Side-chain replacements in a minibinder against a fly SET domain protein

A phenylalanine beside the edge of a β-sheet marks this site on the target, a SET domain-containing protein from Acalyptratae. The binder is a 63-residue miniprotein. All structures and outcomes here are computed predictions, with nothing measured by experiment.

Target sequence: METHHDGGVGRLRTKEKILRGAFICEYAGELLTTSEATRRLKINEELGWMNYVLVLNEHTSEQKQQVTIVDPSRRGNIGRYLNHSCEPNCQIAAVRIDCPLPKIGIFAGRDIPAWEELCFHYGGEGQYKKVNNGKNCLCAAATCTGFMPNTEIGE

Starting binder: GYQIAVYKRKDIIEARIYNKKGNLLSVYVASKKGSKRSRILYKRILKHRKKLKKGELPKYLLV

Here is the predicted structure of the unmutated complex.
Amino acid sequence: METHHDGGVGRLRTKEKILRGAFICEYAGELLTTSEATRRLKINEELGWMNYVLVLNEHTSEQKQQVTIVDPSRRGNIGRYLNHSCEPNCQIAAVRIDCPLPKIGIFAGRDIPAWEELCFHYGGEGQYKKVNNGKNCLCAAATCTGFMPNTEIGE
Amino acid sequence: GYQIAVYKRKDIIEARIYNKKGNLLSVYVASKKGSKRSRILYKRILKHRKKLKKGELPKYLLV
Repeated sequence: METHHDGGVGRLRTKEKILRGAFICEYAGELLTTSEATRRLKINEELGWMNYVLVLNEHTSEQKQQVTIVDPSRRGNIGRYLNHSCEPNCQIAAVRIDCPLPKIGIFAGRDIPAWEELCFHYGGEGQYKKVNNGKNCLCAAATCTGFMPNTEIGE
Repeated sequence: GYQIAVYKRKDIIEARIYNKKGNLLSVYVASKKGSKRSRILYKRILKHRKKLKKGELPKYLLV
């Protein structure tokens, strides 16, 4: 996978075809509490710094919500470079290997041709949300509303 | 409910959990050659793959 720039926007593209369901990469970063995430989001807004925070919301059979917050801004991987699309080709899922705490996995939601940009929906439909840095969406998808989804974490 | 797909590859078993819309929610990966926790999860997924209930996320898969 390579990062390409187009009009000042970095775009992560696959070099090879990716089959539906394939694991692509982790959305890796520091695990934060809600308070830590709130402070970083406020500081970033005040200083004009980019936000990469992703909040994963899980519902258990015990009527509990489990919240996992990942911030790749200081320590992370290429997962932080996936852009938003209203018609994404990737999806986010909790991955548990040998720990009750989940990792955030990025998976192909459909077959993805070589050199296609990798993207996911930042709104997450209640499962997660990626905090984003602007209000306008330029994904050019046919169903695009012109606006980025949710930009705040709840507290 | 939920839909659950189980994939077994030699020493590794994977359970993928989807919502009604077909969106992937969570993935559990376990190895029969891994840690004690992983080996227990491996056996649970293997034993109960036919008996996983629709509409509920099984608690034992969240461990």

That phenylalanine is the target's Phe107. Next to it, the binder's third strand pairs with the target's backbone at Ala94 and Arg96. Each mutant is made from the baseline, meaning the best design so far, and compared with it.

1. R16L/V27A changes two neighbours of target Phe107. Binder Arg16, on the second strand, also hydrogen-bonds to the target's Gly21 backbone, and Val27, on the pairing strand, touches target Val95. Swapping in this pair is predicted to leave a weaker binder. Both new side chains still reach Phe107, but the Gly21 bond goes, as does the pairing at target Ala94. Alanine may support the strand less well.

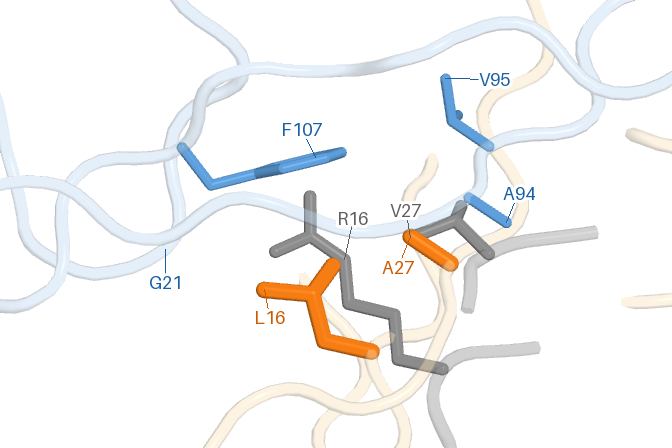
R16L/V27A near target Gly21, Val95 and Phe107, with old side chains gray, new ones orange and target residues blue. The close-ups each come from a single predicted structure, whose polar contacts are dashed; the text follows the consensus of the predictions, so the two can differ.

2. R16Q/L25M/K59Q alters binder Arg16 again, with Leu25, a strand residue against target Gln127, and Lys59, a loop residue salt-bridged to target Glu62. My expectation is that this weakens binding. Gln16 keeps the Gly21 bond, but the replaced positions let go of Phe107, Gln127 and Glu62, so that bond alone seems insufficient.

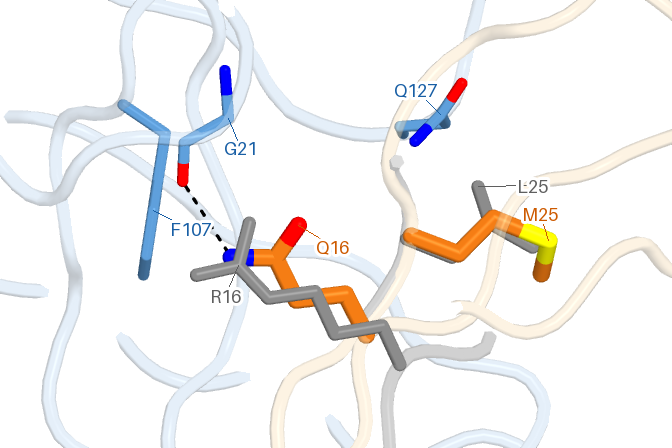
R16Q and L25M beside target Gly21, Phe107 and Gln127.

3. R16Y/L25F puts rings at the binder positions touching target Phe107 and Gln127. Under these replacements, predicted affinity goes down. Phe25 retains the leucine's contacts, whereas Tyr16 only grazes Gly21 and Phe107, which makes position 16 the likelier cause.

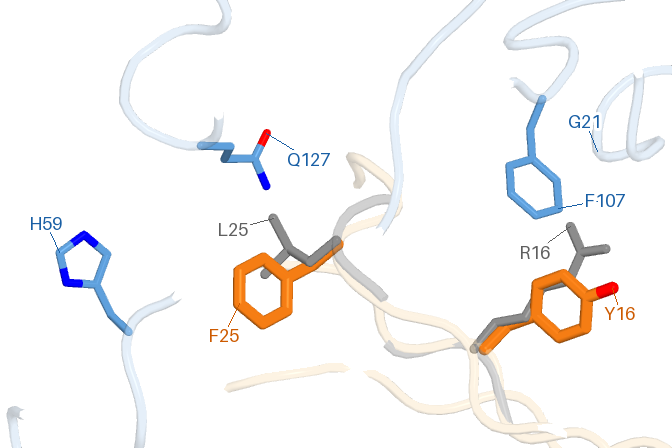
R16Y/L25F with target Gly21, His59, Phe107 and Gln127.

4. L24E/L25E/S26K introduces charges where the binder's pairing strand begins. Leu24, in the preceding loop, rests on target Gln91, Ala93 and Phe107, while Leu25 meets Gln127 and Ser26 meets Ala94. The modelled result is probably a severe loss of binding. No reliable bound arrangement emerges, perhaps because charges are costly to bury against this largely nonpolar patch.

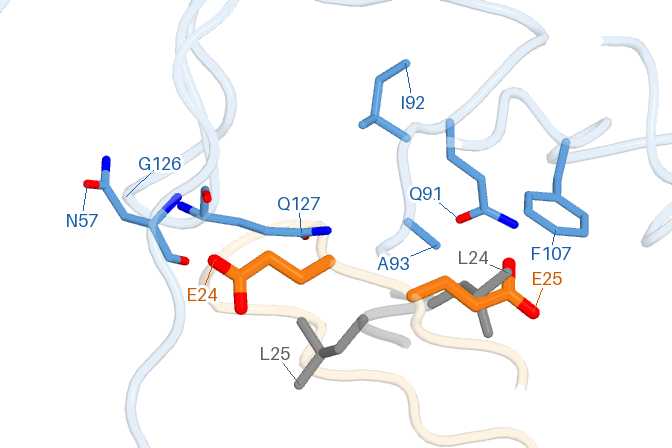
L24E and L25E laid onto the earlier design's pose, near target Gln91, Ala93, Phe107 and Gln127.

5. K21I/L25F/V27F replaces binder Lys21, a loop residue brushing target Glu125, and enlarges the side chains facing target Gln127 and Val95/Phe107. Once these changes are made, the binder is expected to grip far more loosely than the baseline. It cannot be placed with confidence. Since Phe25 was accommodated in mutant 3, I suspect crowding by Phe27, though Ile21 may contribute.

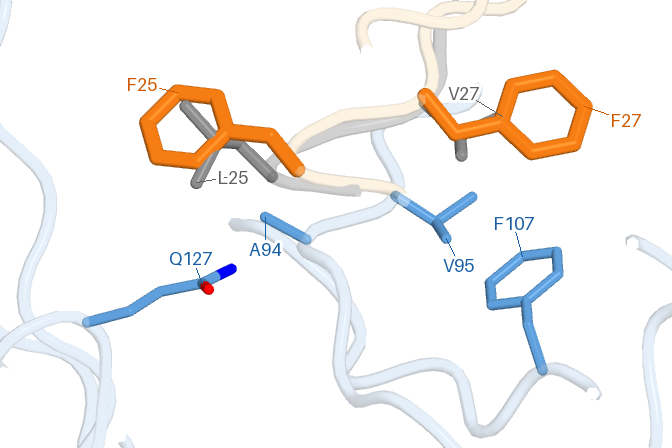
V27F and L25F against target Ala94, Val95, Phe107 and Gln127.

6. L24W/S38D changes the binder leucine on target Ala93 and Phe107, plus Ser38, a helix residue just within reach of target Ile97 and Asp98. The swap leaves a much weaker predicted binder. There is no dependable complex to inspect, but tryptophan may fit poorly, and Asp38 could repel Asp98.

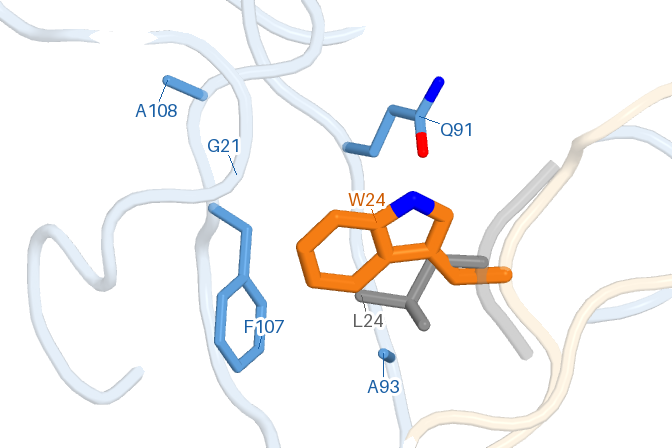
L24W among target Gln91, Ala93, Phe107 and Ala108.

7. N23S/S26D/V63E alters binder Asn23, which hydrogen-bonds from its loop to target Glu125, Ser26 against target Ala94, and the terminal Val63, which skims target Pro100. I expect this to weaken binding. Glu63 finds a hydrogen bond to target Ser61, but the Glu125 bond disappears and Asp26 sits near target Glu58, where like charges presumably repel.

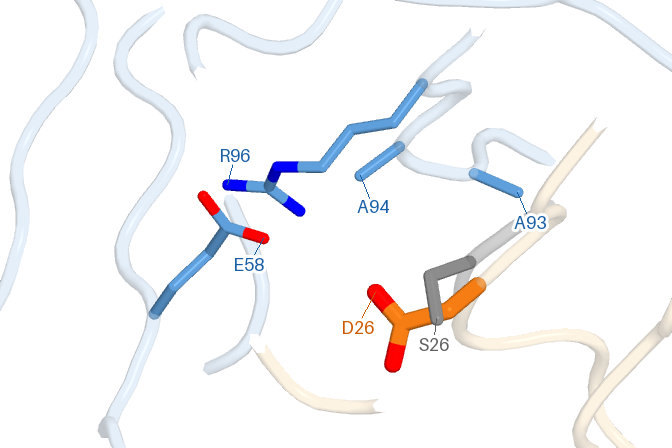
S26D beside target Glu58, Ala93, Ala94 and Arg96.

8. S31R/R37Y/L62K involves binder Ser31, on the pairing strand with no steady partner, Arg37, on the helix and hardly touching the target's Asp98–Pro100 loop, and Leu62, in the tail against target Thr60. Predicted affinity goes up, and this becomes the baseline. Tyr37 lies across Asp98, Cys99 and Pro100, while binder Arg31, Ser38 and the Val29 backbone engage Asp98. A ring against proline and longer strand pairing plausibly outweigh the contacts lost at target Thr60 and Glu62, though no replacement is tested alone.

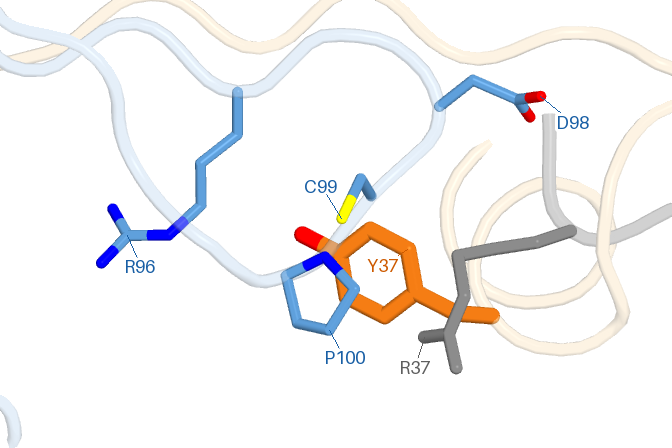
R37Y at target Arg96, Asp98, Cys99 and Pro100.

9. K21R/L24Y changes binder Lys21, now salt-bridged to target Glu125, and Leu24, still on target Ala93 and Phe107. By the prediction this probably improves binding, and both replacements are carried forward. Arg21 keeps the salt bridge. Tyr24 keeps the backbone bond to target Gln91, but its ring meets a different patch, target Leu56, Gln127 and Tyr128. Either change could supply the gain.

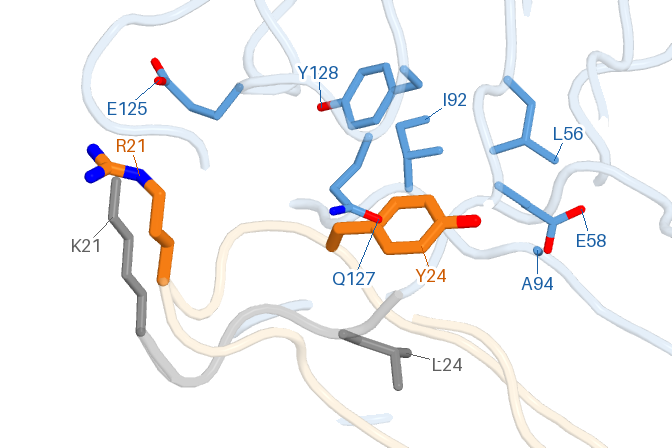
K21R/L24Y, with the old binder laid onto the new pose, near target Leu56, Glu125, Gln127 and Tyr128.

10. Y24S/S38Y removes that ring and places another at binder Ser38, which hydrogen-bonds to target Asp98. With these in place, the modelled grip is far looser than the baseline's. The binder shifts, Ser24 touches only target Gln127, and Tyr38 finds no steady partner. Both ends of the interface seem to lose support together.

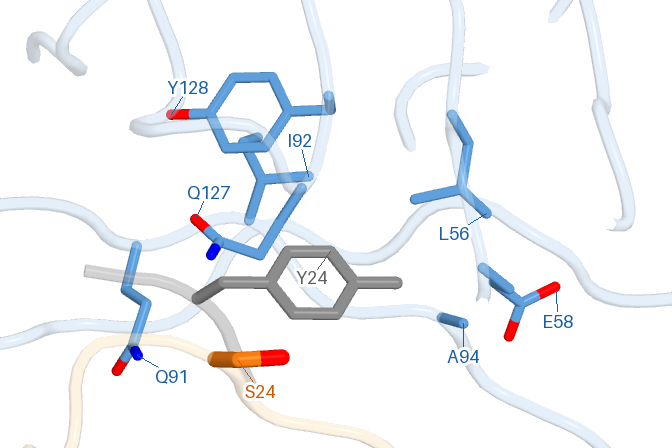
Y24S with target Leu56, Gln91, Gln127 and Tyr128.

11. Y24L/K59S exchanges the binder tyrosine on target Leu56, Gln127 and Tyr128 for the original leucine, and shortens Lys59, by now without a stable contact. Swapping these in gives a stronger predicted binder and a new baseline. Leu24 returns to target Ala93 and Phe107, and Ser59 lightly brushes the target's Thr60–Glu62 stretch. Leucine may be preferable, with Arg21 explaining the earlier gain, but Ser59 could also be responsible here.

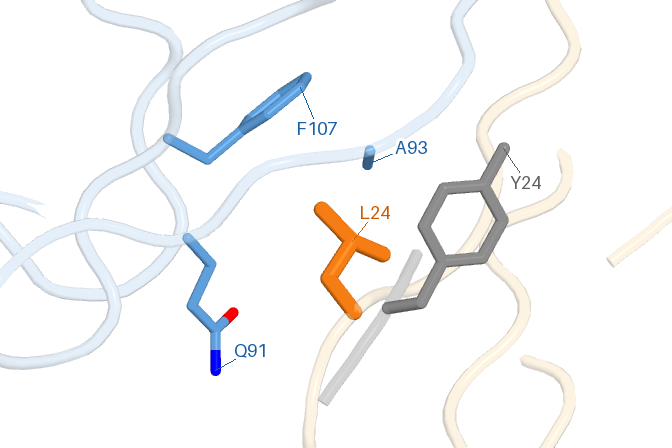
Y24L, with the old binder laid onto the new pose, at target Gln91, Ala93 and Phe107.

12. N23T/Y37I replaces binder Asn23, now hydrogen-bonded to target Gln91, and Tyr37, which covers target Cys99 and Pro100. My expectation is much weaker binding. Thr23 loses the bond and Ile37 reaches only Pro100, suggesting that a branched side chain cannot cover the loop as a flat ring does.

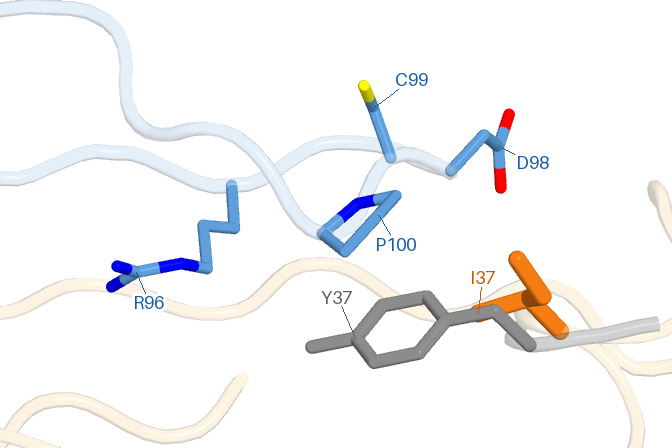
Y37I beside target Asp98, Cys99 and Pro100.

13. N23E/V29R/Y37K puts charges at the same two positions and at binder Val29, a strand residue against target Ile97. Computed affinity falls steeply. Arg29 preserves the pairing and the Ile97 contact, but Glu23 lies near target Glu125 and Lys37 scarcely reaches Pro100. Repulsion and the missing ring are the likelier costs.

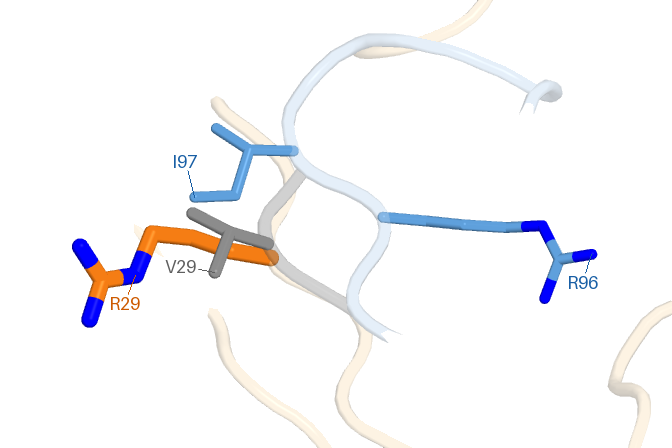
V29R next to target Arg96 and Ile97.

14. S26M/R31N/Y37R changes binder Ser26, now only skimming target Ala94 and its neighbours, Arg31 against target Asp98, and Tyr37 on the adjoining loop residues. This probably impairs binding badly, as modelled. Met26 gains contact with Ala94, but Asn31 and Arg37 largely leave the loop, and binder Val29 loses its backbone bond to Asp98. Packing mid-strand apparently cannot make up for that.

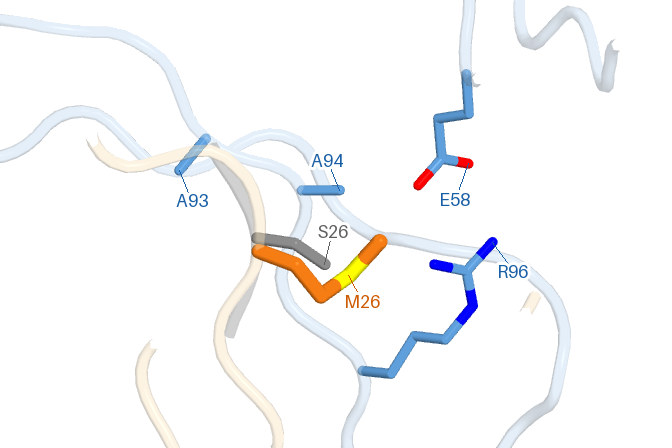
S26M among target Glu58, Ala93, Ala94 and Arg96.

15. Y28D/Y37I replaces binder Tyr28, a strand residue that lies along target Arg96 and hydrogen-bonds to it, together with Tyr37 over Cys99 and Pro100. Once both are made, the binder is predicted to hold far more loosely. Asp28 forms a salt bridge with Arg96, yet Ile37 again touches only Pro100. The new charge pair seems a poor trade for the rings.

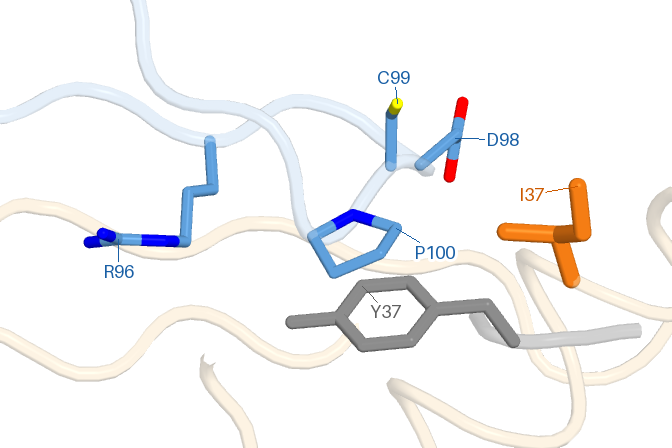
Y37I with target Arg96, Asp98, Cys99 and Pro100.

16. L25S/V27L/V29K changes the binder's strand side chains facing target Gln127, Val95/Phe107 and Ile97, respectively. The swap is expected to leave a much weaker binder. Backbone pairing survives, and Leu27 and Lys29 keep their partners. Ser25 gives up Gln127 and binder Tyr28 loses its bond to Arg96, but the contacts only partly explain so large a drop.

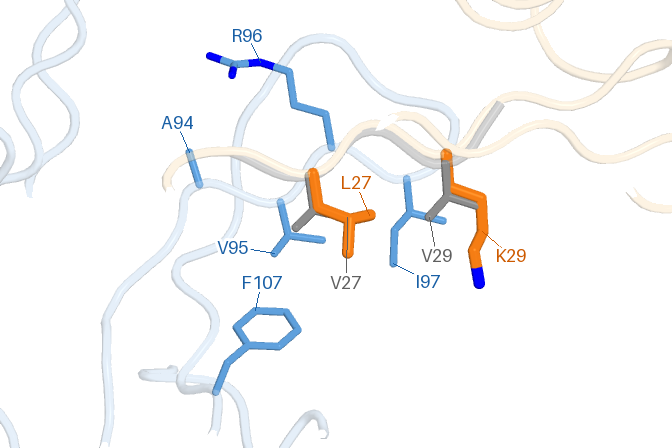
V27L and V29K along target Val95, Arg96, Ile97 and Phe107.

17. N23L/L25Q/Y28F removes the binder groups that hydrogen-bond to target Gln91 and Arg96 from positions 23 and 28, and the leucine on target Gln127. I expect this to weaken binding. Phe28 still rests on Arg96, and Gln25 reaches target Glu58 and the His59 backbone. Those new contacts apparently do not repay the lost bonds and binder Lys62's departure from target Glu58 and Gln66.

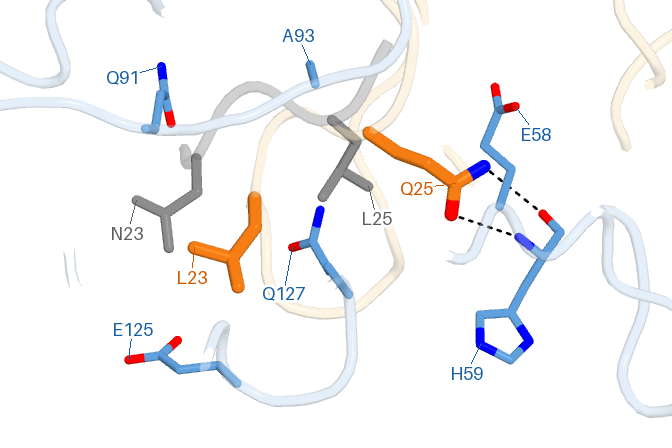
N23L and L25Q near target Glu58, His59, Gln91 and Gln127.

18. P58L/L61F alters two residues of the binder's tail that make only glancing contact with the target's His59–Ser61 stretch. Under this pair, predicted affinity drops sharply. Neither new side chain holds the target, and hydrogen bonds to target Gln91 and Arg96 are lost elsewhere. Local contacts explain little, so perhaps the original residues shape the tail or steady the fold.

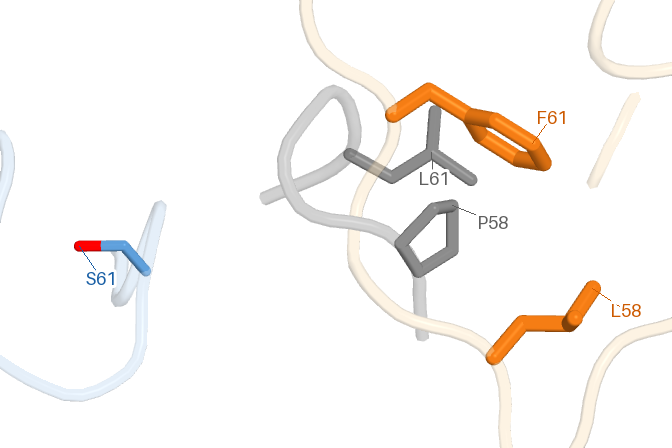
P58L/L61F near target Ser61.

19. Y28F/Y37R removes the binder hydroxyl bonded to target Arg96 and the ring covering target Cys99 and Pro100. In the prediction, this probably impairs binding greatly. Phe28 stays against Arg96, but Arg37 contacts only Pro100, and binder Val29 and Ser35 lose backbone bonds to Asp98. As in mutant 14, arginine here seems to loosen the hold on that loop.

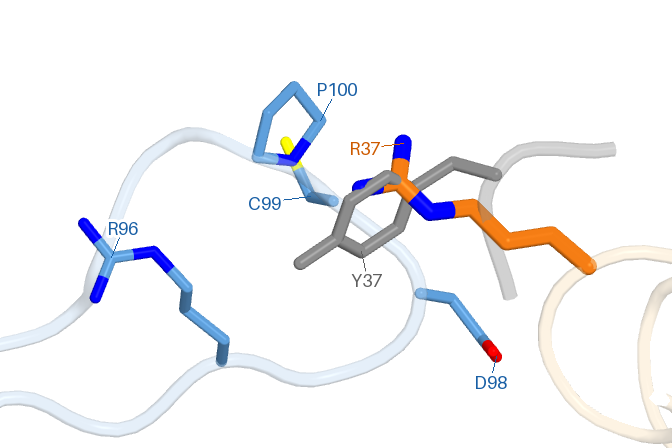
Y37R beside target Arg96, Asp98, Cys99 and Pro100.

The best design is mutant 11, which carries K21R/S31R/R37Y/K59S/L62K relative to the start. Its interface is modelled with confidence, and it is predicted to bind far better than the starting binder.

Final sequence: GYQIAVYKRKDIIEARIYNKRGNLLSVYVARKKGSKYSRILYKRILKHRKKLKKGELPSYLKV

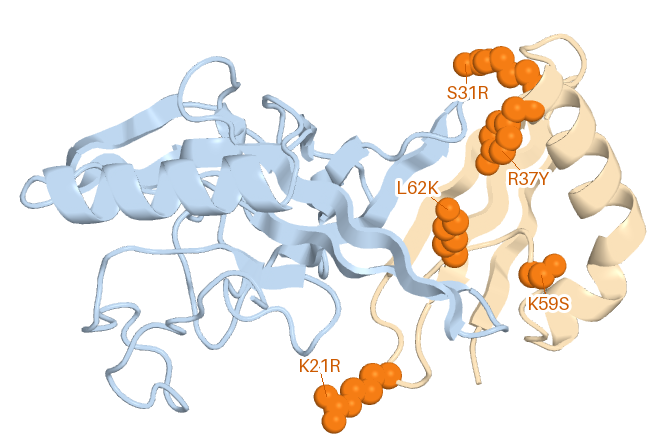
The whole final complex, with the target pale blue, the binder pale orange and side chains that differ from the start as orange spheres.

The predictions favor a binder strand whose residues 25, 27 and 29 pair with target Ala94, Arg96 and Asp98, carrying leucine, valine and valine. Binder position 24 suits leucine against target Ala93 and Phe107, although tyrosine can use another patch. At binder position 37 they favor tyrosine over target Cys99 and Pro100: every mutant that removes it fares much worse, albeit always alongside other replacements.

Around this core, the favored binder keeps Arg16 for target Gly21, Arg21 for Glu125, Asn23 for Gln91, Tyr28 for Arg96, and Arg31 and a small Ser38 for Asp98. With the caution that the replacements come in groups, the predictions argue against acidic side chains near target Glu58, Asp98 or Glu125. On the binder, they also discourage charges where the strand begins, tryptophan or serine at 24, resizing Val27, and disturbing Pro58 and Leu61 in the tail.